# Minibinder edits against a Campylobacterales STAS-like domain

Target, a STAS-like domain-containing protein from Campylobacterales (possibly a single domain of it): MKPIIEYDFAKKFNPYPGPRDESIGPHSGEKFKDEVLKKFFEEGQPILLNIDNTKVSFGPSFLSESFGLFAKEITLEKFNELVKVKEDTPKGKKFKKKMMEYIQYELNNDQ

Starting minibinder, 73 residues: MSKREFLLESRDALREGKMTHESMQKFHEMSIQLDLAKIVKALGGEVSEEALKPENLNFDNLEFIIEKLLQVF

The site is mostly loop, covering parts of target N14–H27 and K55–G59, with the helical P60 and S61 alongside. The binder's second helix brings H21, M24, Q25 and H28 against target N14, Y16, H27, K55 and V56. Binder loop E55–D60 runs along target V56–S61, and its F59 rests on target G18 and P19.

All structures and binding outcomes here are computed, not measured. Each candidate is made from the reference, the best design so far, and compared with it.

1. The binder carrying T20V and F59W is predicted to underperform the reference by a wide margin. Binder loop residues T20 and F59 originally graze target P26 and rest on target G18 and P19, respectively. The candidate has no reliable pose. Tryptophan may be too bulky, but valine also removes a hydroxyl, so the cause is unresolved.

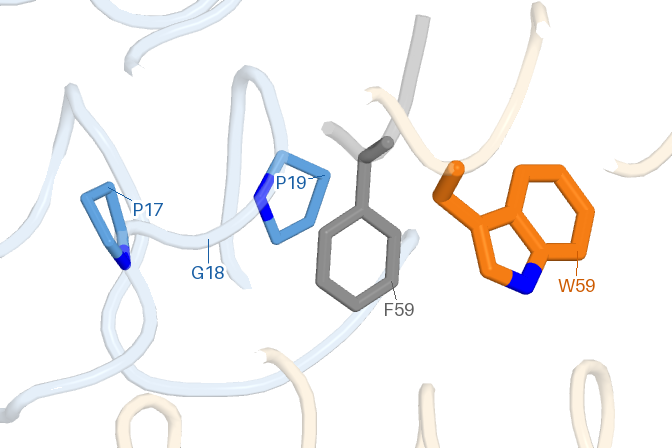
F59W overlaid on the reference pose near target P17, G18 and P19, with the old side chain gray, the new one orange and target residues blue. Dashes in these pictures mark polar contacts in a single prediction; the discussion ignores those that don't recur across predictions.

2. Predicted binding after E55V and D60H is far worse than that of the reference. In the reference loop, E55 pairs backbones with target S57, while D60 lies against target G59–S61 and hydrogen-bonds to the backbone and side chain of S61. No dependable pose emerges. Histidine may be a poor substitute for that compact carboxylate, though either edit could be responsible.

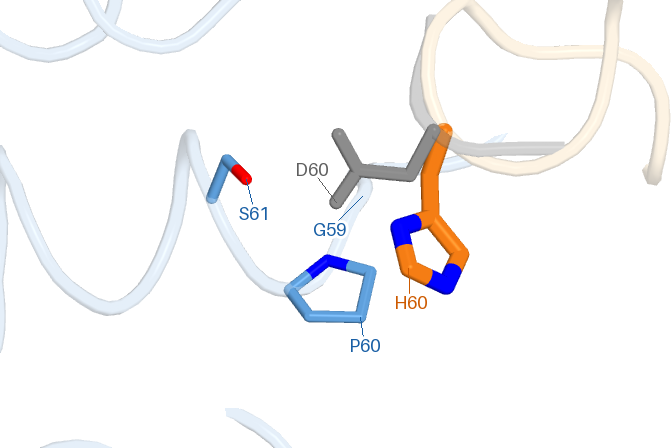
D60H overlaid on the reference pose beside target G59, P60 and S61.

3. The takeaway for L57I and E63D is that predicted binding deteriorates. Binder loop position 57 keeps its backbone hydrogen bonds to target S57 but stops touching target V56. Position 63, in the fourth helix, has no lasting target contact either way. Isoleucine's earlier branch may spoil the fit, though aspartate could also unsettle the helix.

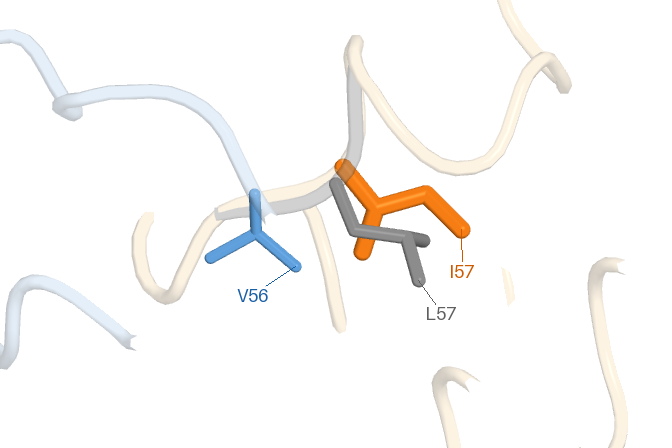
L57I beside target V56.

4. What E55Q produces is weaker predicted binding. The loop's backbone bond to target S57 survives and binder H21 gains a hydrogen bond to target N14, but binder L57 leaves target V56. Losing a negative charge near target K55 may also matter, although no salt bridge is evident in the reference.

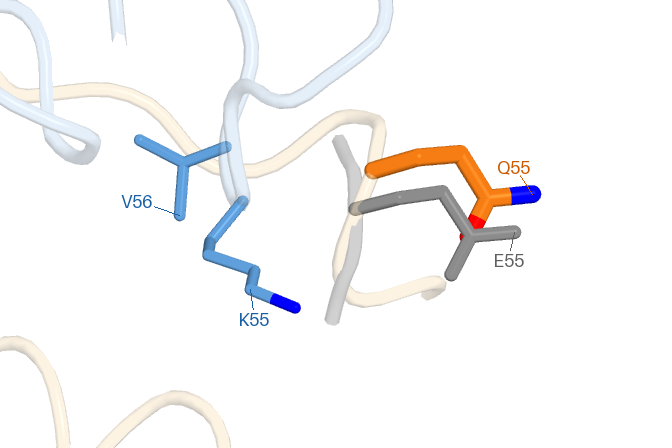
E55Q near target K55 and V56.

5. For G17Q, the verdict is a large predicted loss. Binder G17 sits in a loop that brushes target S23 and I24, and with glutamine the complex cannot be placed with confidence. The loop may need glycine's backbone freedom, or lack room for a side chain.

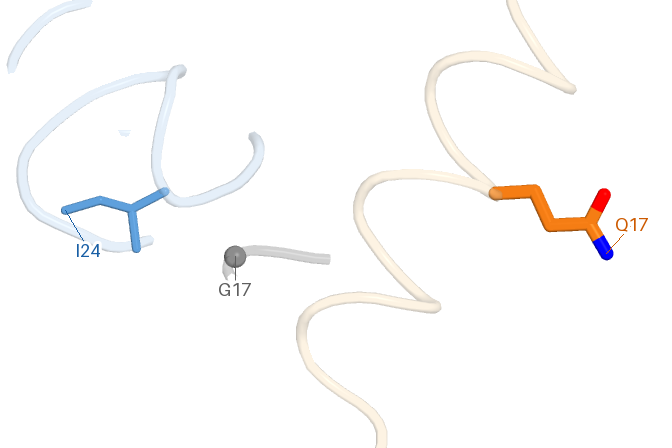
G17Q overlaid on the reference pose near target I24.

6. With F59T and D60Y, the binder is expected to fall far short of the reference. The pair removes both the ring on target G18 and P19 and the carboxylate bonded to target S61, and no reliable pose remains. Either change to this loop could explain the result.

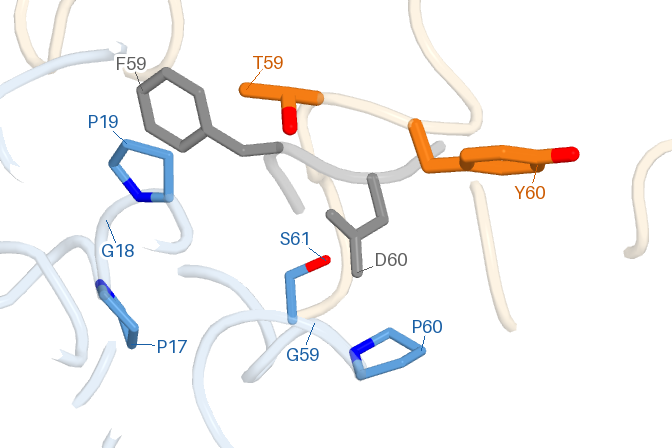
F59T and D60Y overlaid on the reference pose, with target P17–P19 and G59–S61.

7. Binding after N58Y is predicted to be much worse than that of the reference. Binder loop residue N58 hydrogen-bonds to target S57 and touches target G59, whereas the tyrosine candidate finds no convincing pose. A large ring probably cannot replace a short amide so close to the target backbone.

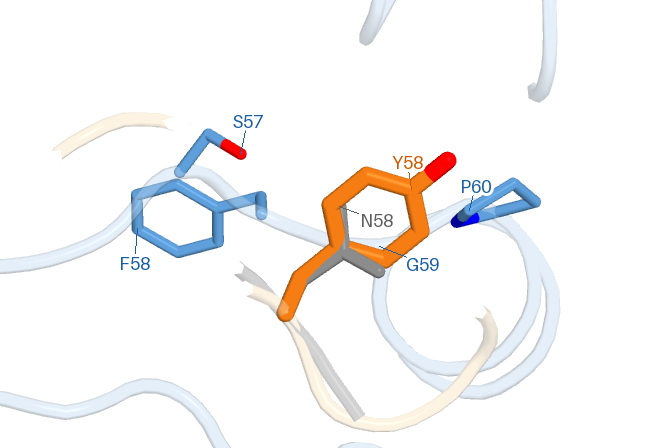
N58Y beside target S57, F58, G59 and P60.

8. For H21S, the takeaway is that predicted binding improves. In the binder's second helix, histidine leans on target N14 and H27, and serine trades those contacts for a hydrogen bond to that H27. A small polar group seems to suit this spot better than a ring. The candidate becomes the reference.

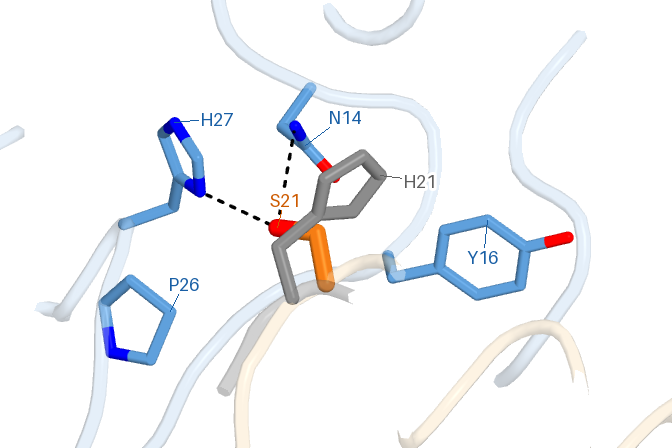
H21S among target N14, Y16, P26 and H27.

9. D60E produces far weaker predicted binding. Glutamate retains the loop's contacts with target G59–S61, including the hydrogen bonds, but binder S21 loses its bond to target H27. The local contacts do not explain so large a drop. The extra methylene may shift the whole binder.

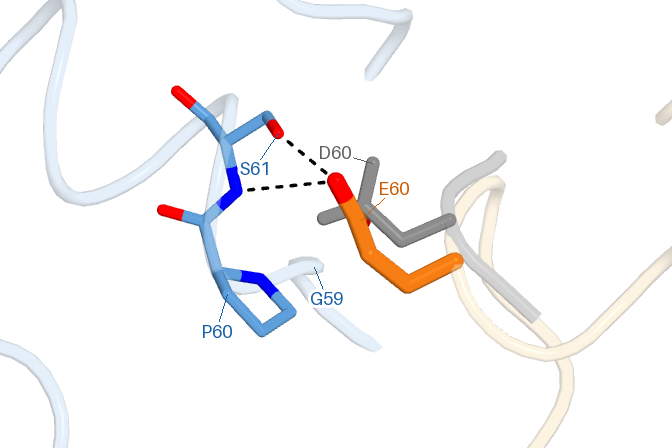
D60E against target G59, P60 and S61.

10. The verdict on Q25E with E55D is a large predicted loss. Binder helix position 25 still lies on target Y16, loop position 55 still pairs with target S57, and binder M24 even gains contact with target V56. The contacts leave the loss unexplained. A new charge beside an aromatic ring and a shortened acid are both possible causes.

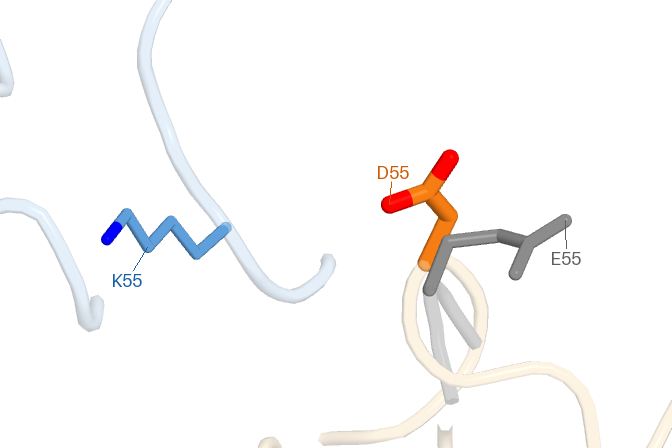
E55D near target K55.

11. The binder carrying N58Q is predicted to do far worse than the reference. Here loop residue N58 hydrogen-bonds to target S57 and touches target F58 and G59. Glutamine touches S57 and G59 without that bond, and binder H28 comes away from target V56. As with tyrosine, the position seems to need asparagine's short reach.

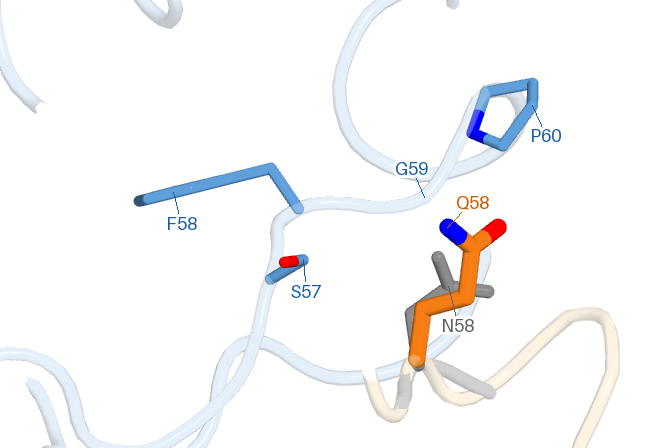
N58Q beside target S57, F58, G59 and P60.

12. Modelled binding after M19F is better than that of the reference. This binder loop position only grazes target G25 and P26, and phenylalanine adds a light touch on target I24. Binder M24 also reaches target V56. The rigid ring may help indirectly by settling the neighbouring helix. M19F is carried forward.

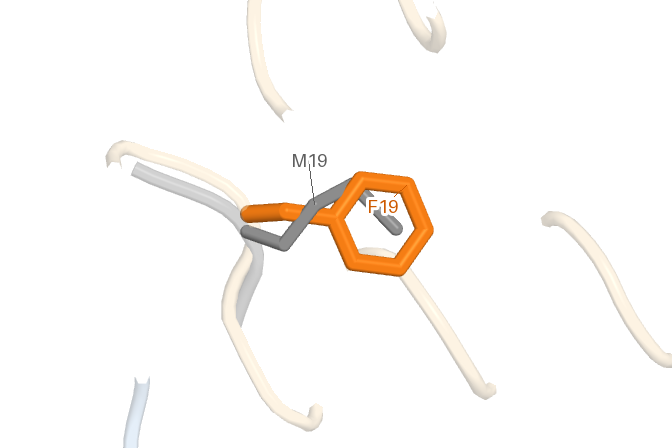
M19F, with no target residue near enough to draw.

13. The takeaway for F59T alone is a decline in predicted binding. Threonine stays on target G18 and P19 and adds a hydrogen bond to the G18 backbone. That bond apparently cannot compensate for losing a flat ring, a natural partner for glycine and proline.

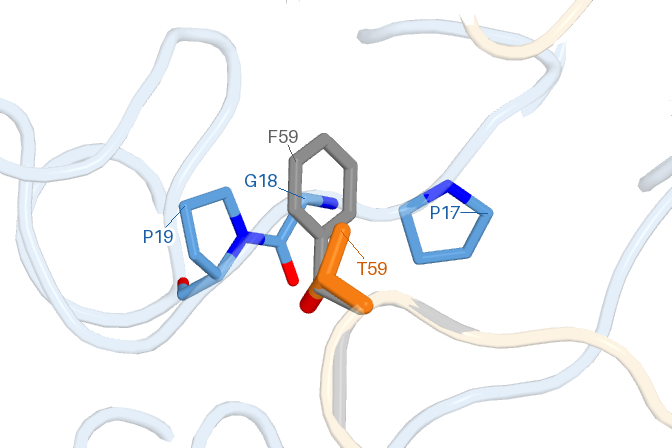
F59T beside target P17, G18 and P19.

14. F19L yields weaker predicted binding. Leucine, like the original methionine, skims only target G25 and P26, and binder M24 loses target V56. This reversal suggests that the loop benefits from phenylalanine's size or shape, beyond simple hydrophobicity.

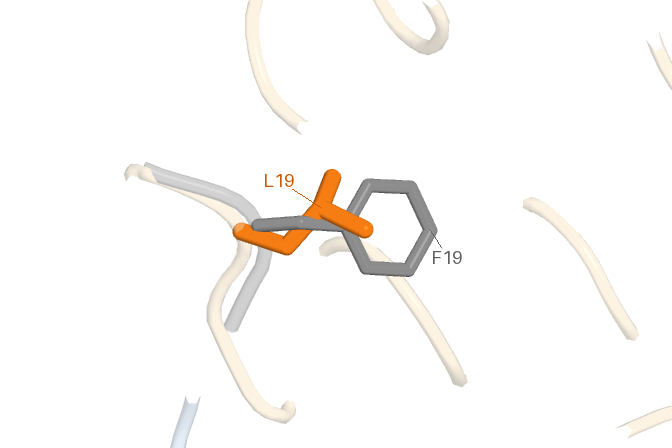
F19L, with no target residue within drawing range.

15. For F59I, the verdict is a steep predicted loss. Isoleucine keeps target P19 but loses target G18, and binder L57 slips off target V56. A branched aliphatic chain seems unable to cover this surface as a ring does, and it lacks threonine's hydrogen bond.

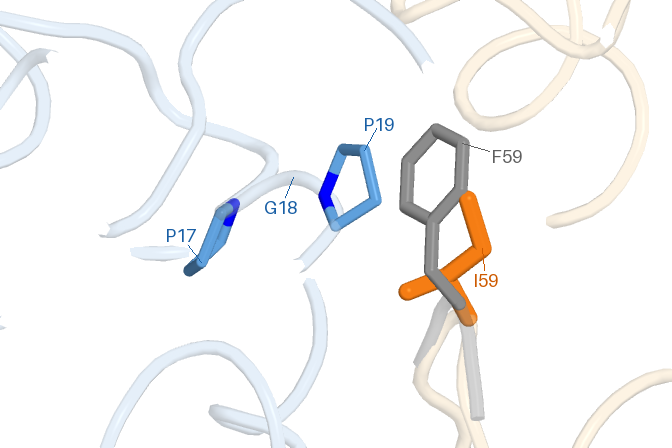
F59I beside target P17, G18 and P19.

16. The binder carrying Q33T and F59Y is predicted to outperform the reference. Position 33, in the second helix, has no persistent target contact before or after. Tyrosine keeps the ring on target G18 and P19 and adds a hydroxyl with no evident new bond. The contacts do not explain the gain, and neither edit can be credited alone. Both are kept.

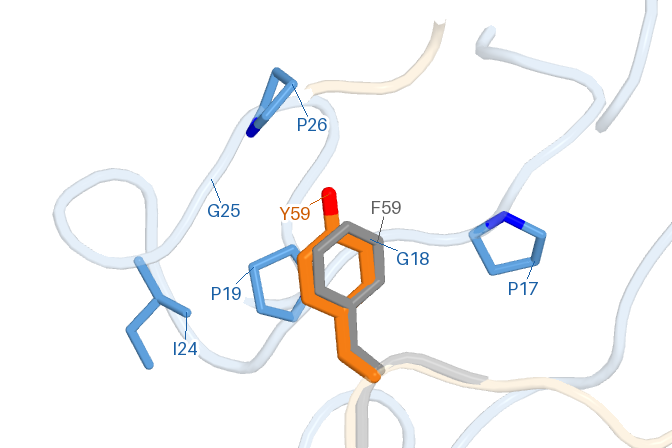
F59Y with target P17–P19 and I24–P26.

17. Predicted binding after S21Y is far below that of the reference. Tyrosine replaces the helix's hydrogen bond to target H27 with packing against target N14, Y16 and H27. Binder H28 gains contact with target K55, but binder M24 loses target V56 and binder N58 loses target F58. The ring may wedge the interface out of position, consistent with serine's advantage over histidine.

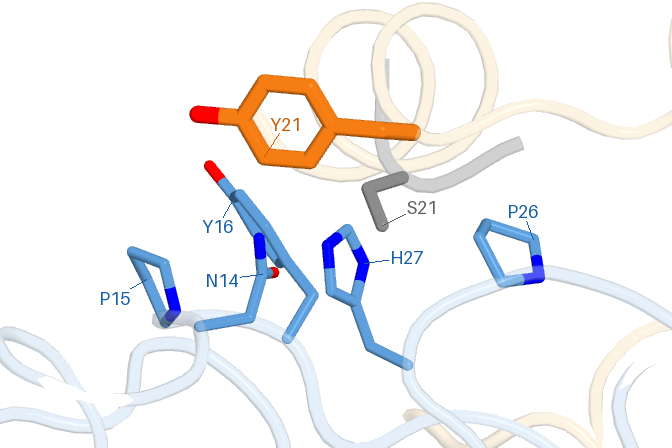
S21Y among target N14, P15, Y16, P26 and H27.

18. The takeaway for F19V and Q25W is that predicted binding deteriorates sharply. In the reference, binder loop residue F19 brushes target I24–P26 and helix residue Q25 lies on target Y16. The candidate has no trustworthy pose. Losing the ring at 19 and adding bulk at 25 could each contribute.

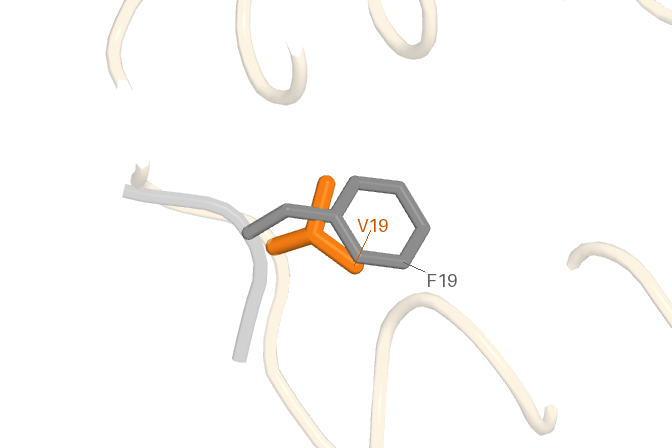
F19V, with no target residue close enough to show.

The best design overall is candidate 16, carrying M19F, H21S, Q33T and F59Y. It is predicted to bind far better than the starting design, with a confidently modelled interface.

Final sequence: MSKREFLLESRDALREGKFTSESMQKFHEMSITLDLAKIVKALGGEVSEEALKPENLNYDNLEFIIEKLLQVF

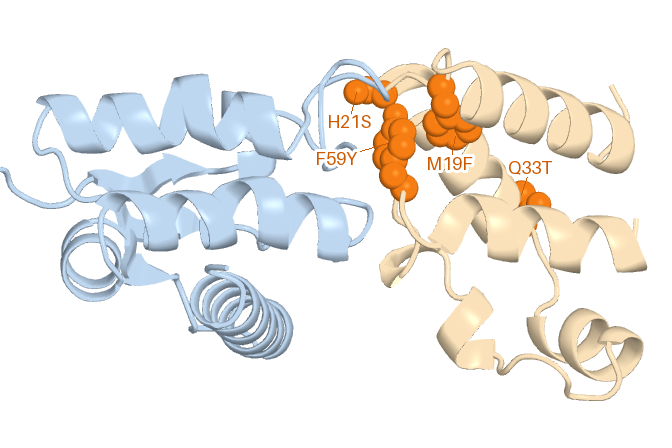
The final complex, with the target pale blue, the binder pale orange and side chains that differ from the start as orange spheres.

The predictions favor a binder whose 55–60 loop closely follows the target backbone. Binder positions 55–57 hydrogen-bond to target S57 through their main chain, with glutamate preferred at 55 and L57 resting on target V56. Short polar side chains suit the next contacts: asparagine at 58 for target S57, and aspartate at 60 for target S61. Binder position 59 favors phenylalanine or tyrosine over target G18 and P19.

On the second helix, the predictions favor a small hydrogen-bonding residue at 21, facing target H27. Binder M24 and Q25 cover target Y16, while M24 and H28 meet target V56 and H28 bonds to the backbone of target K55. The preceding loop does best with glycine at 17 and phenylalanine at 19.

The modelled outcomes argue against longer side chains at binder positions 58 and 60, bulky rings at 21 and non-aromatic residues at 59. They also favor keeping contact with target V56, which several weaker candidates partly lose.